The target was a YdhG-like domain-containing protein from Bacteroidota.

Target sequence: MKPAEAYILSKPEPFKSVLLELQVLIAHTAPEAELLYKWNLPFYYLNGKMFCFLNFRKRFVDLSFVYGTDLNDPEGHLVAGEGRKRLRSLRYKGVEDIDAEVIIYFLEQLRKICRG

Starting nanobody, numbered sequentially along the chain: QVQLVESGGGSVQAGGSLRLSCAASGNTRKILMMGWFRQGPGKEREGVASIETVLGRTYYTDSVKGRFTISQDNAKNTIYLQMNSLKPEDTAMYFCAGREGSRGDYLLPSRYKYWGRGTQVTVSS

Folding the sequences together gives this model.
């Protein structure tokens, strides 16, 4: 079992199911992205660039976008960390919060950034 | 441009089974939910079952739970409706539908953008 998969499968419900569904959506949208285990987190890489990563935060799961400030977000779905970090995230407490359309919208933009 | 084509309708006696198929073609990548809807004589179109195309979660109207099963074959861009223990009240034109949004109102016809022409299911007593 690869370390990134072990991380995901080790998390308590409902967050394990959230992580698994996010993994399916990322694989659907960017099948060429490579899943690695870095800094104790599942990271996806595309063309040698960090694409996105999954982060269990005890009360929620973040899908975090490394080039988050470059993303078009007219409806305000993304949350920012404190400070001037480029990271932006989608935050989930359960599988019912997952909106595939929203996730695919951002992943397609990141895919273009990382390919180009 | 998306096309949905239903098949598998027909006549059957009460207690029987039918399997409906819906093949999607065209720009289907944007379809995030597909579902089955039905319209009986003089009735409004109602949702029967729906499925999320990526995540595979399924939703059913109460009257068909335990009797009908929605499924998909993503390689063929096809969804199915296995209808068991059919009753005369299941008689209707059955439509395949698809939509781009994935959240909420999973069986609400107004949320669905793409529609097939329908296939007739008739259940005799």
């Amino acid at each position: 079992m690869k370390p990134a998969e072990a991380y995901i499968l080790s998390k308590p419900e409902p967050f394990k199911s959230v992580l698994l569904e996010l993994q399916v959506l990322i694989a659907h949208t960017a099948p060429e992205a490579e899943l690695l285990y870095k800094w104790n987190l599942p990271f996806y890489y595309l063309n040698g660039k960090m694409f996105c990563f999954l982060n269990f935060r005890k009360r929620f799961v973040d899908l975090s976008f490394v080039y988050g400030t470059d993303l078009n977000d007219p409806e305000g779905h993304l949350v920012a960390g404190e400070g001037r970090k480029r990271l932006r995230s989608l935050r989930y407490k359960g599988v019912e919060d997952i909106d595939a359309e929203v996730i695919i919208y951002f992943l397609e933009q990141l895919r273009k950034i990382c390919r180009g | 441009q998306v096309q949905l084509v239903e098949s598998g309708g027909g006549s059957v006696q009460a207690g029987g089974s039918l399997r409906l198929s819906c093949a999607a073609s065209g720009n289907t990548r944007k379809i995030l939910m597909m579902g089955w809807f039905r319209q009986g004589p003089g009735k409004e179109r109602e949702g029967v079952a729906s499925i999320e195309t990526v995540l595979g979660r399924t939703y059913y109207t109460d009257s068909v739970k335990g009797r009908f099963t929605i499924s998909q074959d993503n390689a063929k861009n096809t969804i199915y409706l296995q209808m068991n223990s059919l009753k005369p009240e299941d008689t209707a034109m059955y439509f395949c539908a698809g939509r781009e949004g994935s959240r909420g109102d999973y069986l609400l016809p107004s949320r669905y953008k793409y529609w097939g022409r329908g296939t007739q299911v008739t259940v005799s007593s």

All structures and binding effects described here were computed, and none was measured.

The first mutant carried R57K in the binder's CDR2, where Arg57 formed a salt bridge with target Glu21 and a hydrogen bond to the backbone of Val95. It came out far behind the starting design in the prediction and could not be placed reliably. Lysine kept the charge, so arginine's reach and branched hydrogen-bonding head probably mattered.

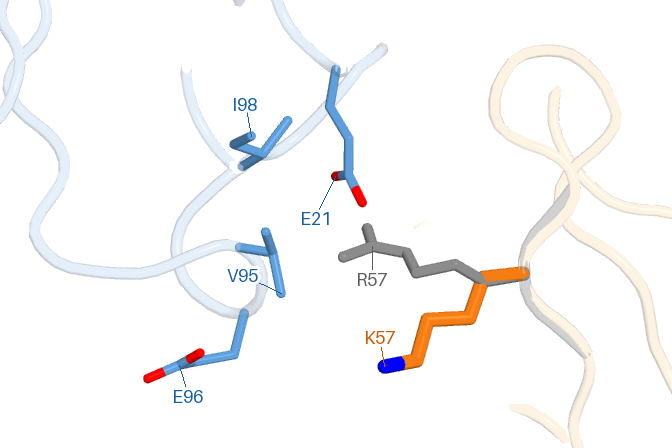
R57K, overlaid on the earlier pose near target Glu21 and Val95, with the old side chain gray, the new one orange and target residues blue. Dashes in these pictures mark polar contacts in a single prediction; the discussion ignores those that don't recur across predictions.

L55F was combined with R57L, replacing the leucine that lay against the target's helical Glu21, Val24 and Leu25 along with the arginine that bridged to Glu21. The calculation disfavored the pair, and the binding geometry was uncertain. Leucine could not reproduce arginine's polar bonds, though the added ring may also have contributed.

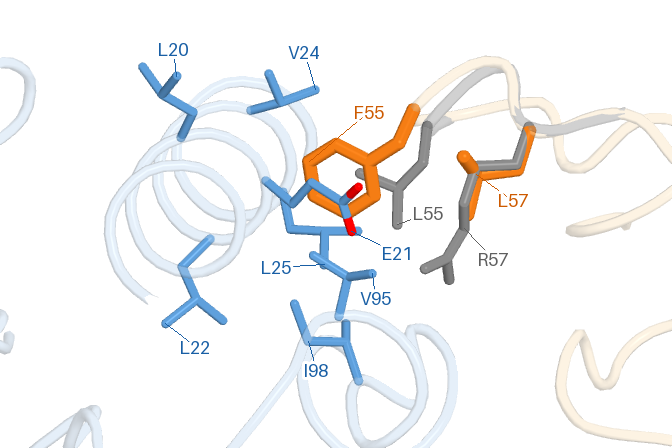
L55F and R57L, overlaid on the earlier pose near target Glu21, Val24, Leu25 and Val95.

L55H changed only the CDR2 leucine resting on target Glu21, Val24 and Leu25. The modelled interaction became much weaker, with no dependable pose. A flat, polar imidazole was probably a poor match for this largely hydrophobic patch.

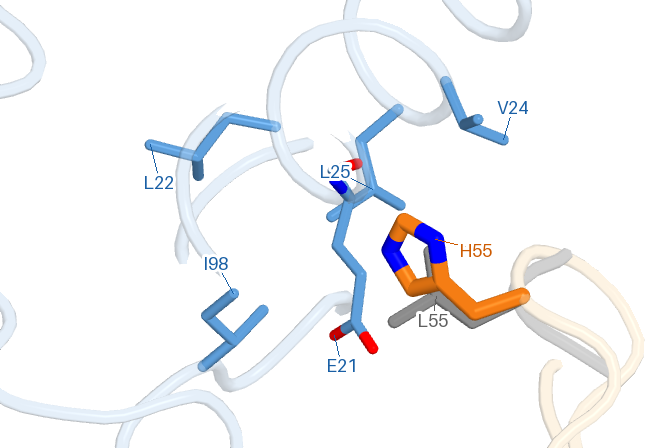
L55H, overlaid on the earlier pose near target Glu21, Val24 and Leu25.

E52I replaced a CDR2 glutamate that had no persistent contact with the target. It was predicted to stabilize the complex greatly, and this mutant became the incumbent, the design on which further replacements were made. Ile52 made no lasting contact either, but binder Arg57 now also leaned on target Val95, Tyr106 hydrogen-bonded to target Glu96, and Arg29 no longer sat near the target's like-charged Arg111. The effect seemed indirect: removing a negative charge may have eased the approach to an acidic site, or isoleucine may have steadied the loop.

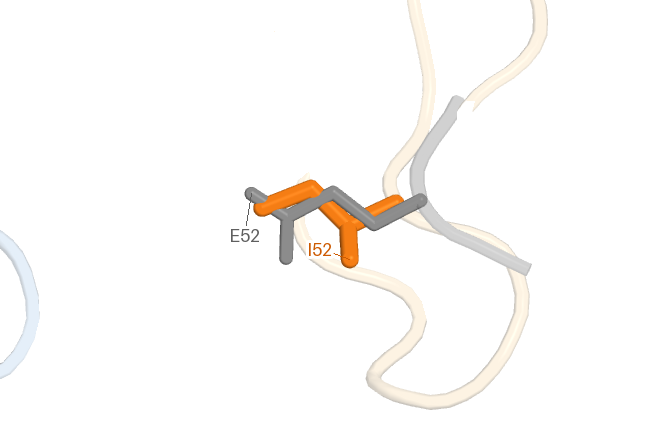
E52I, with no target residue near enough to be drawn.

V54A shortened the CDR2 valine that nestled against target Leu25 and His28. The prediction put it well behind the incumbent and gave no trustworthy placement. Alanine probably left too little nonpolar surface against the helix.

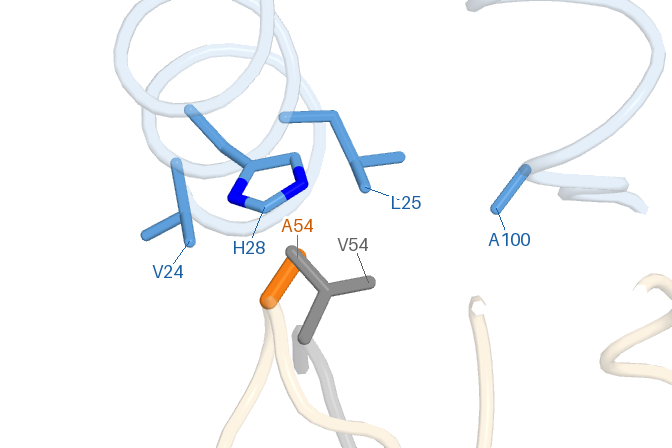
V54A near target Val24, Leu25 and His28.

Next came L32H in CDR1 with G101R in CDR3. Leu32 had contacted target Ala100, Glu101 and Ile104, while the binder's Gly101 only grazed the target's Glu101. The calculation strongly favored this mutant, which became the incumbent. His32 touched only Glu101, and Arg101 formed a salt bridge with that same glutamate. Binder Ser102 gained hydrogen bonds to it as well, and Arg103 gained a salt bridge with target Asp99. Better charge pairing was a plausible cause, although the two replacements were not separated.

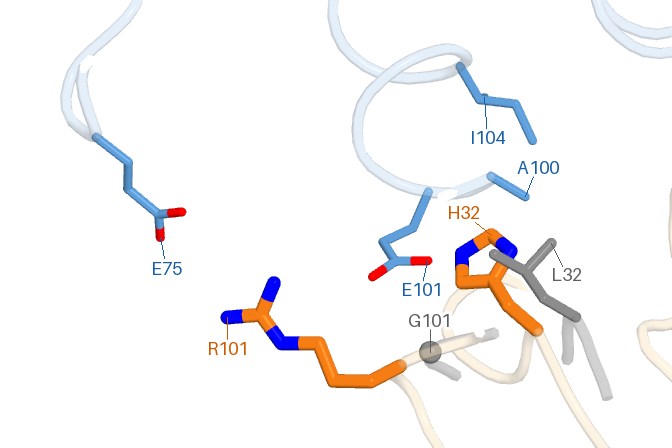
L32H and G101R near target Glu75, Ala100, Glu101 and Ile104.

I52L and L55E were tried together. In the incumbent, Ile52 brushed target Ala100 and Leu55 covered Glu21, Val24 and Leu25. The pair was predicted to be very harmful, and the pose was unresolved. A carboxylate beside target Glu21 and against hydrophobic residues was the likelier culprit, but I52L could not be cleared.

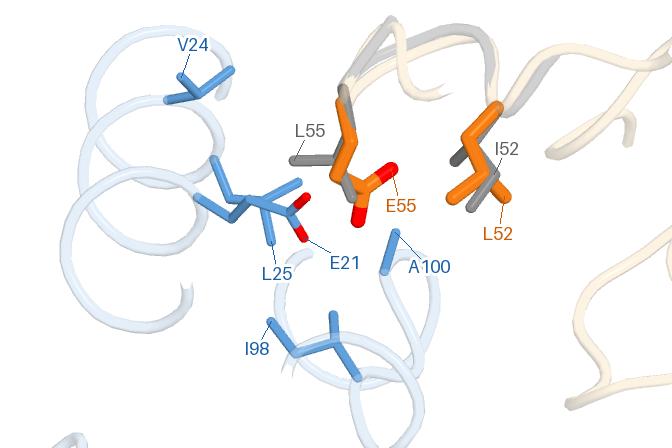
I52L and L55E, overlaid on the earlier pose near target Glu21, Val24, Leu25 and Ala100.

V54I added a carbon to the binder side chain facing target Leu25 and His28. It was predicted to be harmless but no help, and was not carried forward. Ile54 kept the same partners, suggesting that the spot accepted either branched hydrophobic residue.

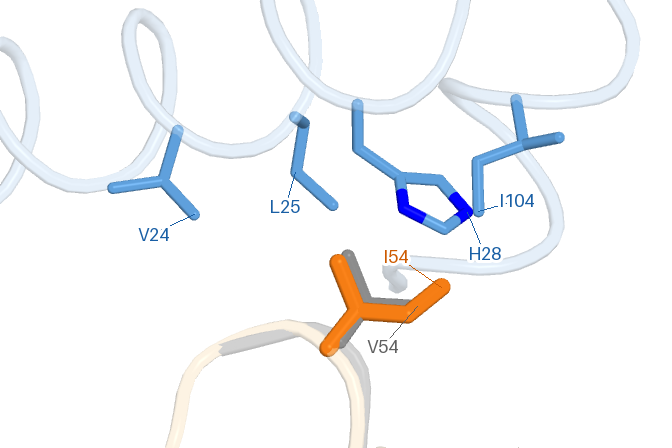
V54I near target Val24, Leu25, His28 and Ile104.

Another CDR2 mutant joined V54F with Y59H. Val54 had touched target Leu25 and His28, and Tyr59 then hydrogen-bonded to target Glu96. The modelled interaction weakened sharply, leaving the binder's position in doubt. Phenylalanine may have been too bulky, histidine too short to reach Glu96, or both.

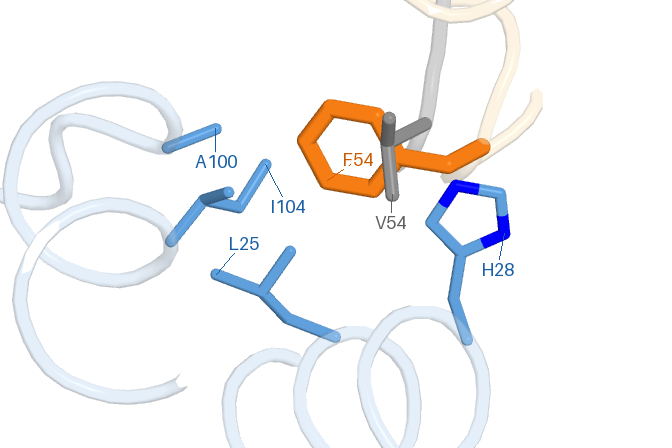
V54F near target Leu25, His28, Ala100 and Ile104.

S102T and R103K altered neighboring CDR3 residues. Ser102 had hydrogen-bonded to target Glu101 and the Ala100 backbone, while Arg103 ran along the target loop from Glu96 to Asp99, forming a salt bridge with the latter. This mutant came out ahead in the prediction and took over as incumbent. Thr102 kept the Ala100 bond, added close contact with that residue, and bonded through its own backbone to Asp99. Lys103 lay against Asp97 and Asp99 without a salt bridge, but binder Arg101 now bridged to Asp99 and fitted against it and Glu101. The loop may have settled more snugly, though neither replacement could be credited alone.

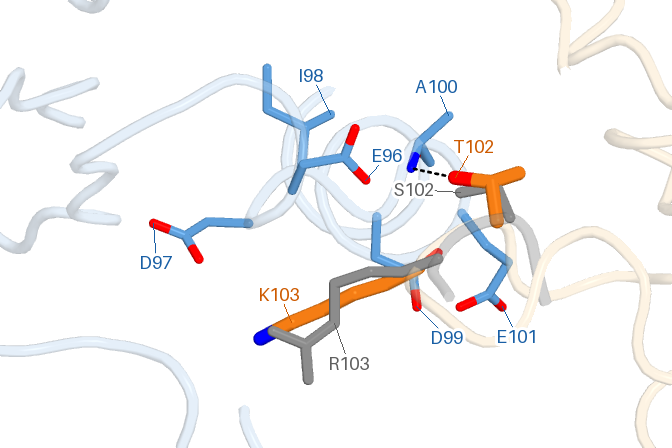
S102T and R103K beside target residues Glu96 through Glu101.

The same positions then received T102D and K103N, replacing the threonine bonded to target Asp99 and Ala100 and the lysine beside Asp97 and Asp99. The calculation heavily disfavored them and found no convincing arrangement. Adding a negative charge while removing a positive one probably set CDR3 at odds with the acidic loop.

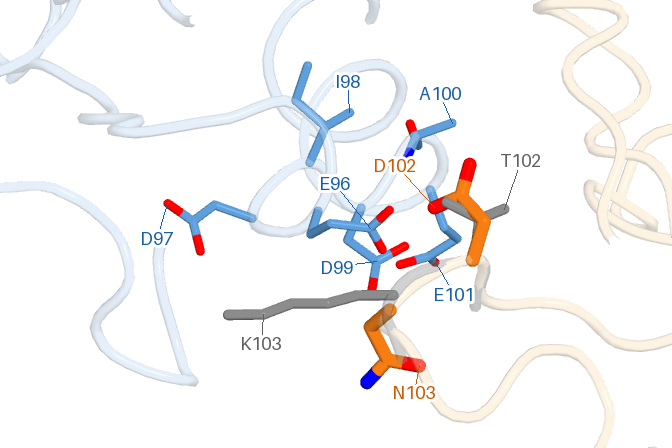
T102D and K103N, overlaid on the earlier pose beside target residues Glu96 through Glu101.

L55T was paired with R57K, changing the CDR2 residues that together met target Glu21, Val24, Leu25 and Val95. They were predicted to destabilize the complex severely, with no secure pose. R57K had already fared badly alone, so the cost of the smaller, more polar threonine remained unknown.

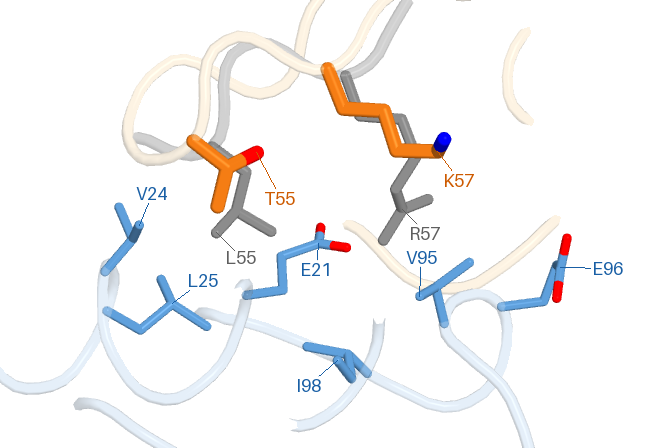
L55T and R57K near target Glu21, Val24, Leu25 and Val95.

R101F replaced the CDR3 arginine that by then formed salt bridges with target Glu75, Asp99 and Glu101. The mutant fell far behind in the prediction and could not be positioned with confidence. An uncharged ring could not pair with those carboxylates, which suggested that Arg101 had become an electrostatic anchor.

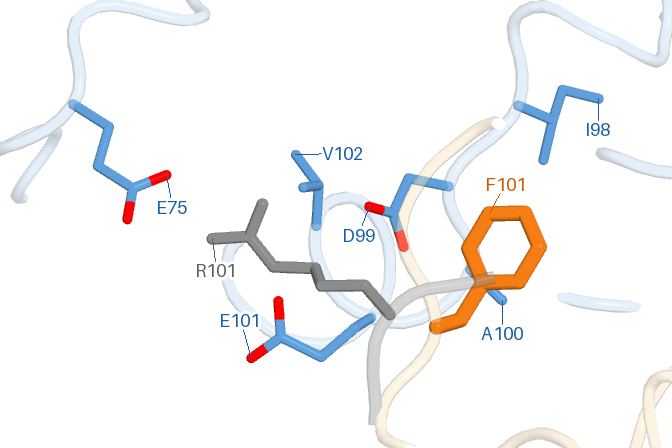
R101F, overlaid on the earlier pose near target Glu75, Asp99 and Glu101.

L55Y came with Y59S. Leu55 still sat against target Glu21, Val24 and Leu25, whereas Tyr59 no longer had a consistent partner. The modelled interaction was much weaker. Yet Tyr55 kept leucine's contacts and added a hydrogen bond to Glu21, and binder Thr102 and Gly104 gained bonds to the target backbone at Ile98 and Glu96, respectively. Ser59 made no stable contact. These contacts did not explain the loss, which could have come from either replacement.

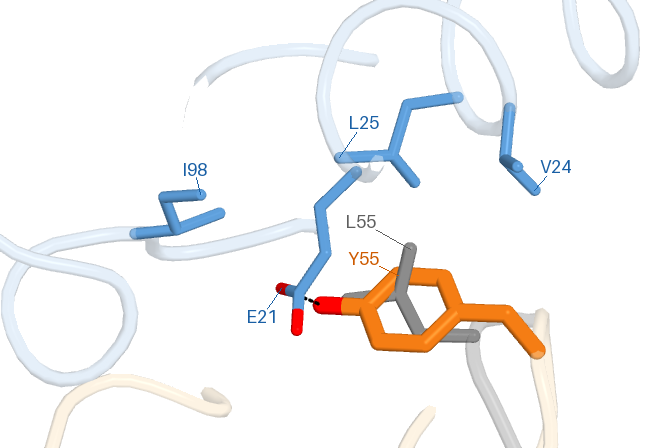
L55Y near target Glu21, Val24, Leu25 and Ile98.

Y106D replaced a CDR3 tyrosine that only skimmed target Glu96. It was predicted to be harmful. Asp106 found no regular partner, and although binder Thr102 gained hydrogen bonds to target Glu101, Arg101 lost its salt bridges with Asp99 and Glu101. An extra negative charge near the acidic loop may have shifted CDR3.

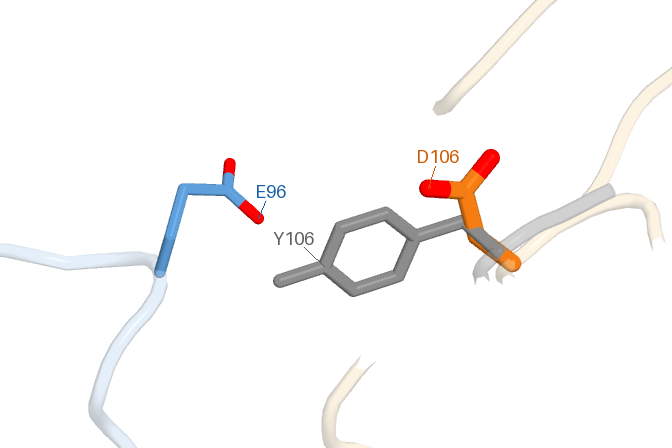
Y106D near target Glu96.

V54Q and T102A changed the valine against target Leu25 and His28 and the threonine hydrogen-bonded to Asp99 and Ala100. The calculation disfavored this mutant by a wide margin. Gln54 touched His28 and Ile104 but not Leu25, and Ala102 stayed against Ala100 without the hydrogen bonds. Binder Arg101 also lost its salt bridge with Glu75 and some contact with Asp99. Poorer hydrophobic fit and a looser CDR3 could each have contributed.

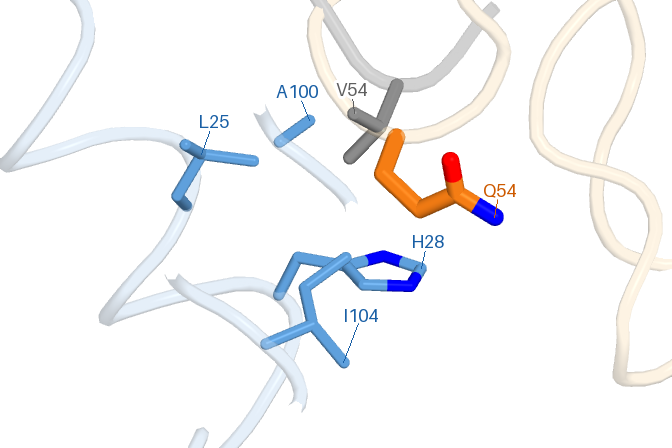
V54Q near target Leu25, His28, Ala100 and Ile104.

L55N and Y106R replaced the leucine against target Glu21, Val24 and Leu25 and the tyrosine at the edge of Glu96. A large destabilization was predicted, and no reliable pose emerged. Polar asparagine probably suited the hydrophobic patch poorly, as histidine seemed to, while the effect of Arg106 could not be separated.

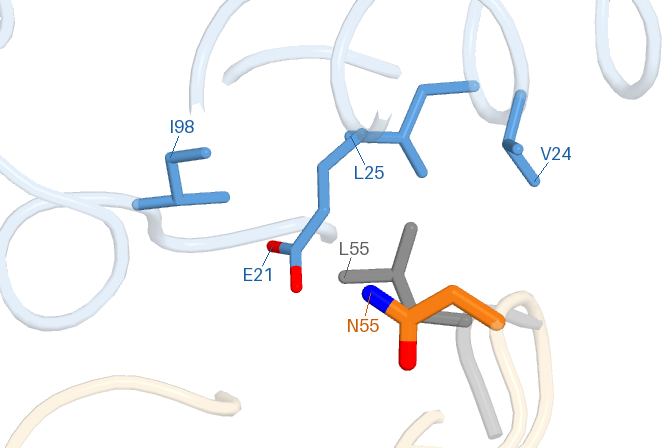
L55N, overlaid on the earlier pose near target Glu21, Val24, Leu25 and Ile98.

The best design carried L32H, E52I, G101R, S102T and R103K. It came out far ahead of the start in the prediction, with a confidently modelled interface.

Final sequence: QVQLVESGGGSVQAGGSLRLSCAASGNTRKIHMMGWFRQGPGKEREGVASIITVLGRTYYTDSVKGRFTISQDNAKNTIYLQMNSLKPEDTAMYFCAGRERTKGDYLLPSRYKYWGRGTQVTVSS

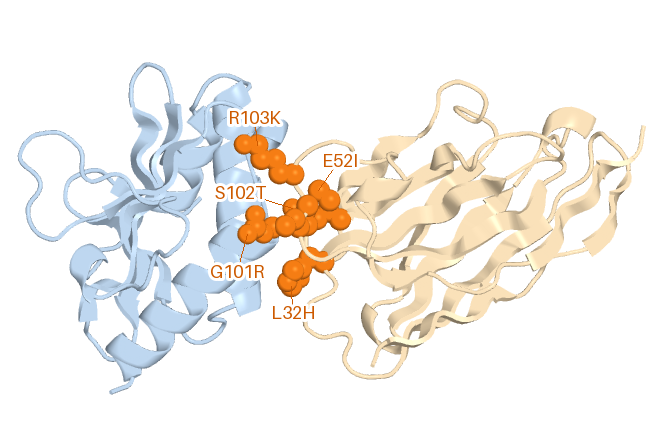
The final complex, with the target pale blue, the binder pale orange and side chains that differ from the start as orange spheres.

Against the target's helix, the predictions favored branched aliphatic side chains in CDR2: valine or isoleucine at binder position 54 for Leu25 and His28, and leucine at 55 for Glu21, Val24 and Leu25. Every mutant that altered Leu55 came out behind, though only histidine was tried alone. Position 57 favored arginine, which reached both Glu21 and the Val95 backbone, and lysine was no substitute.

At the target's acidic patch, the predictions favored binder Arg101 among Glu75, Asp99 and Glu101, followed by a small hydroxyl-bearing residue at 102 and a positive one at 103, with threonine and lysine the best pair tried. In CDR1, Arg29 paired with target Glu108 and His32 touched Glu101, but neither was tested in isolation. Position 52 did much better with isoleucine than glutamate despite hardly meeting the target. The calculations argued against acidic residues in these CDR2 and CDR3 positions and at 106, against shrinking Val54, and against polar or aromatic side chains at 54 and 55.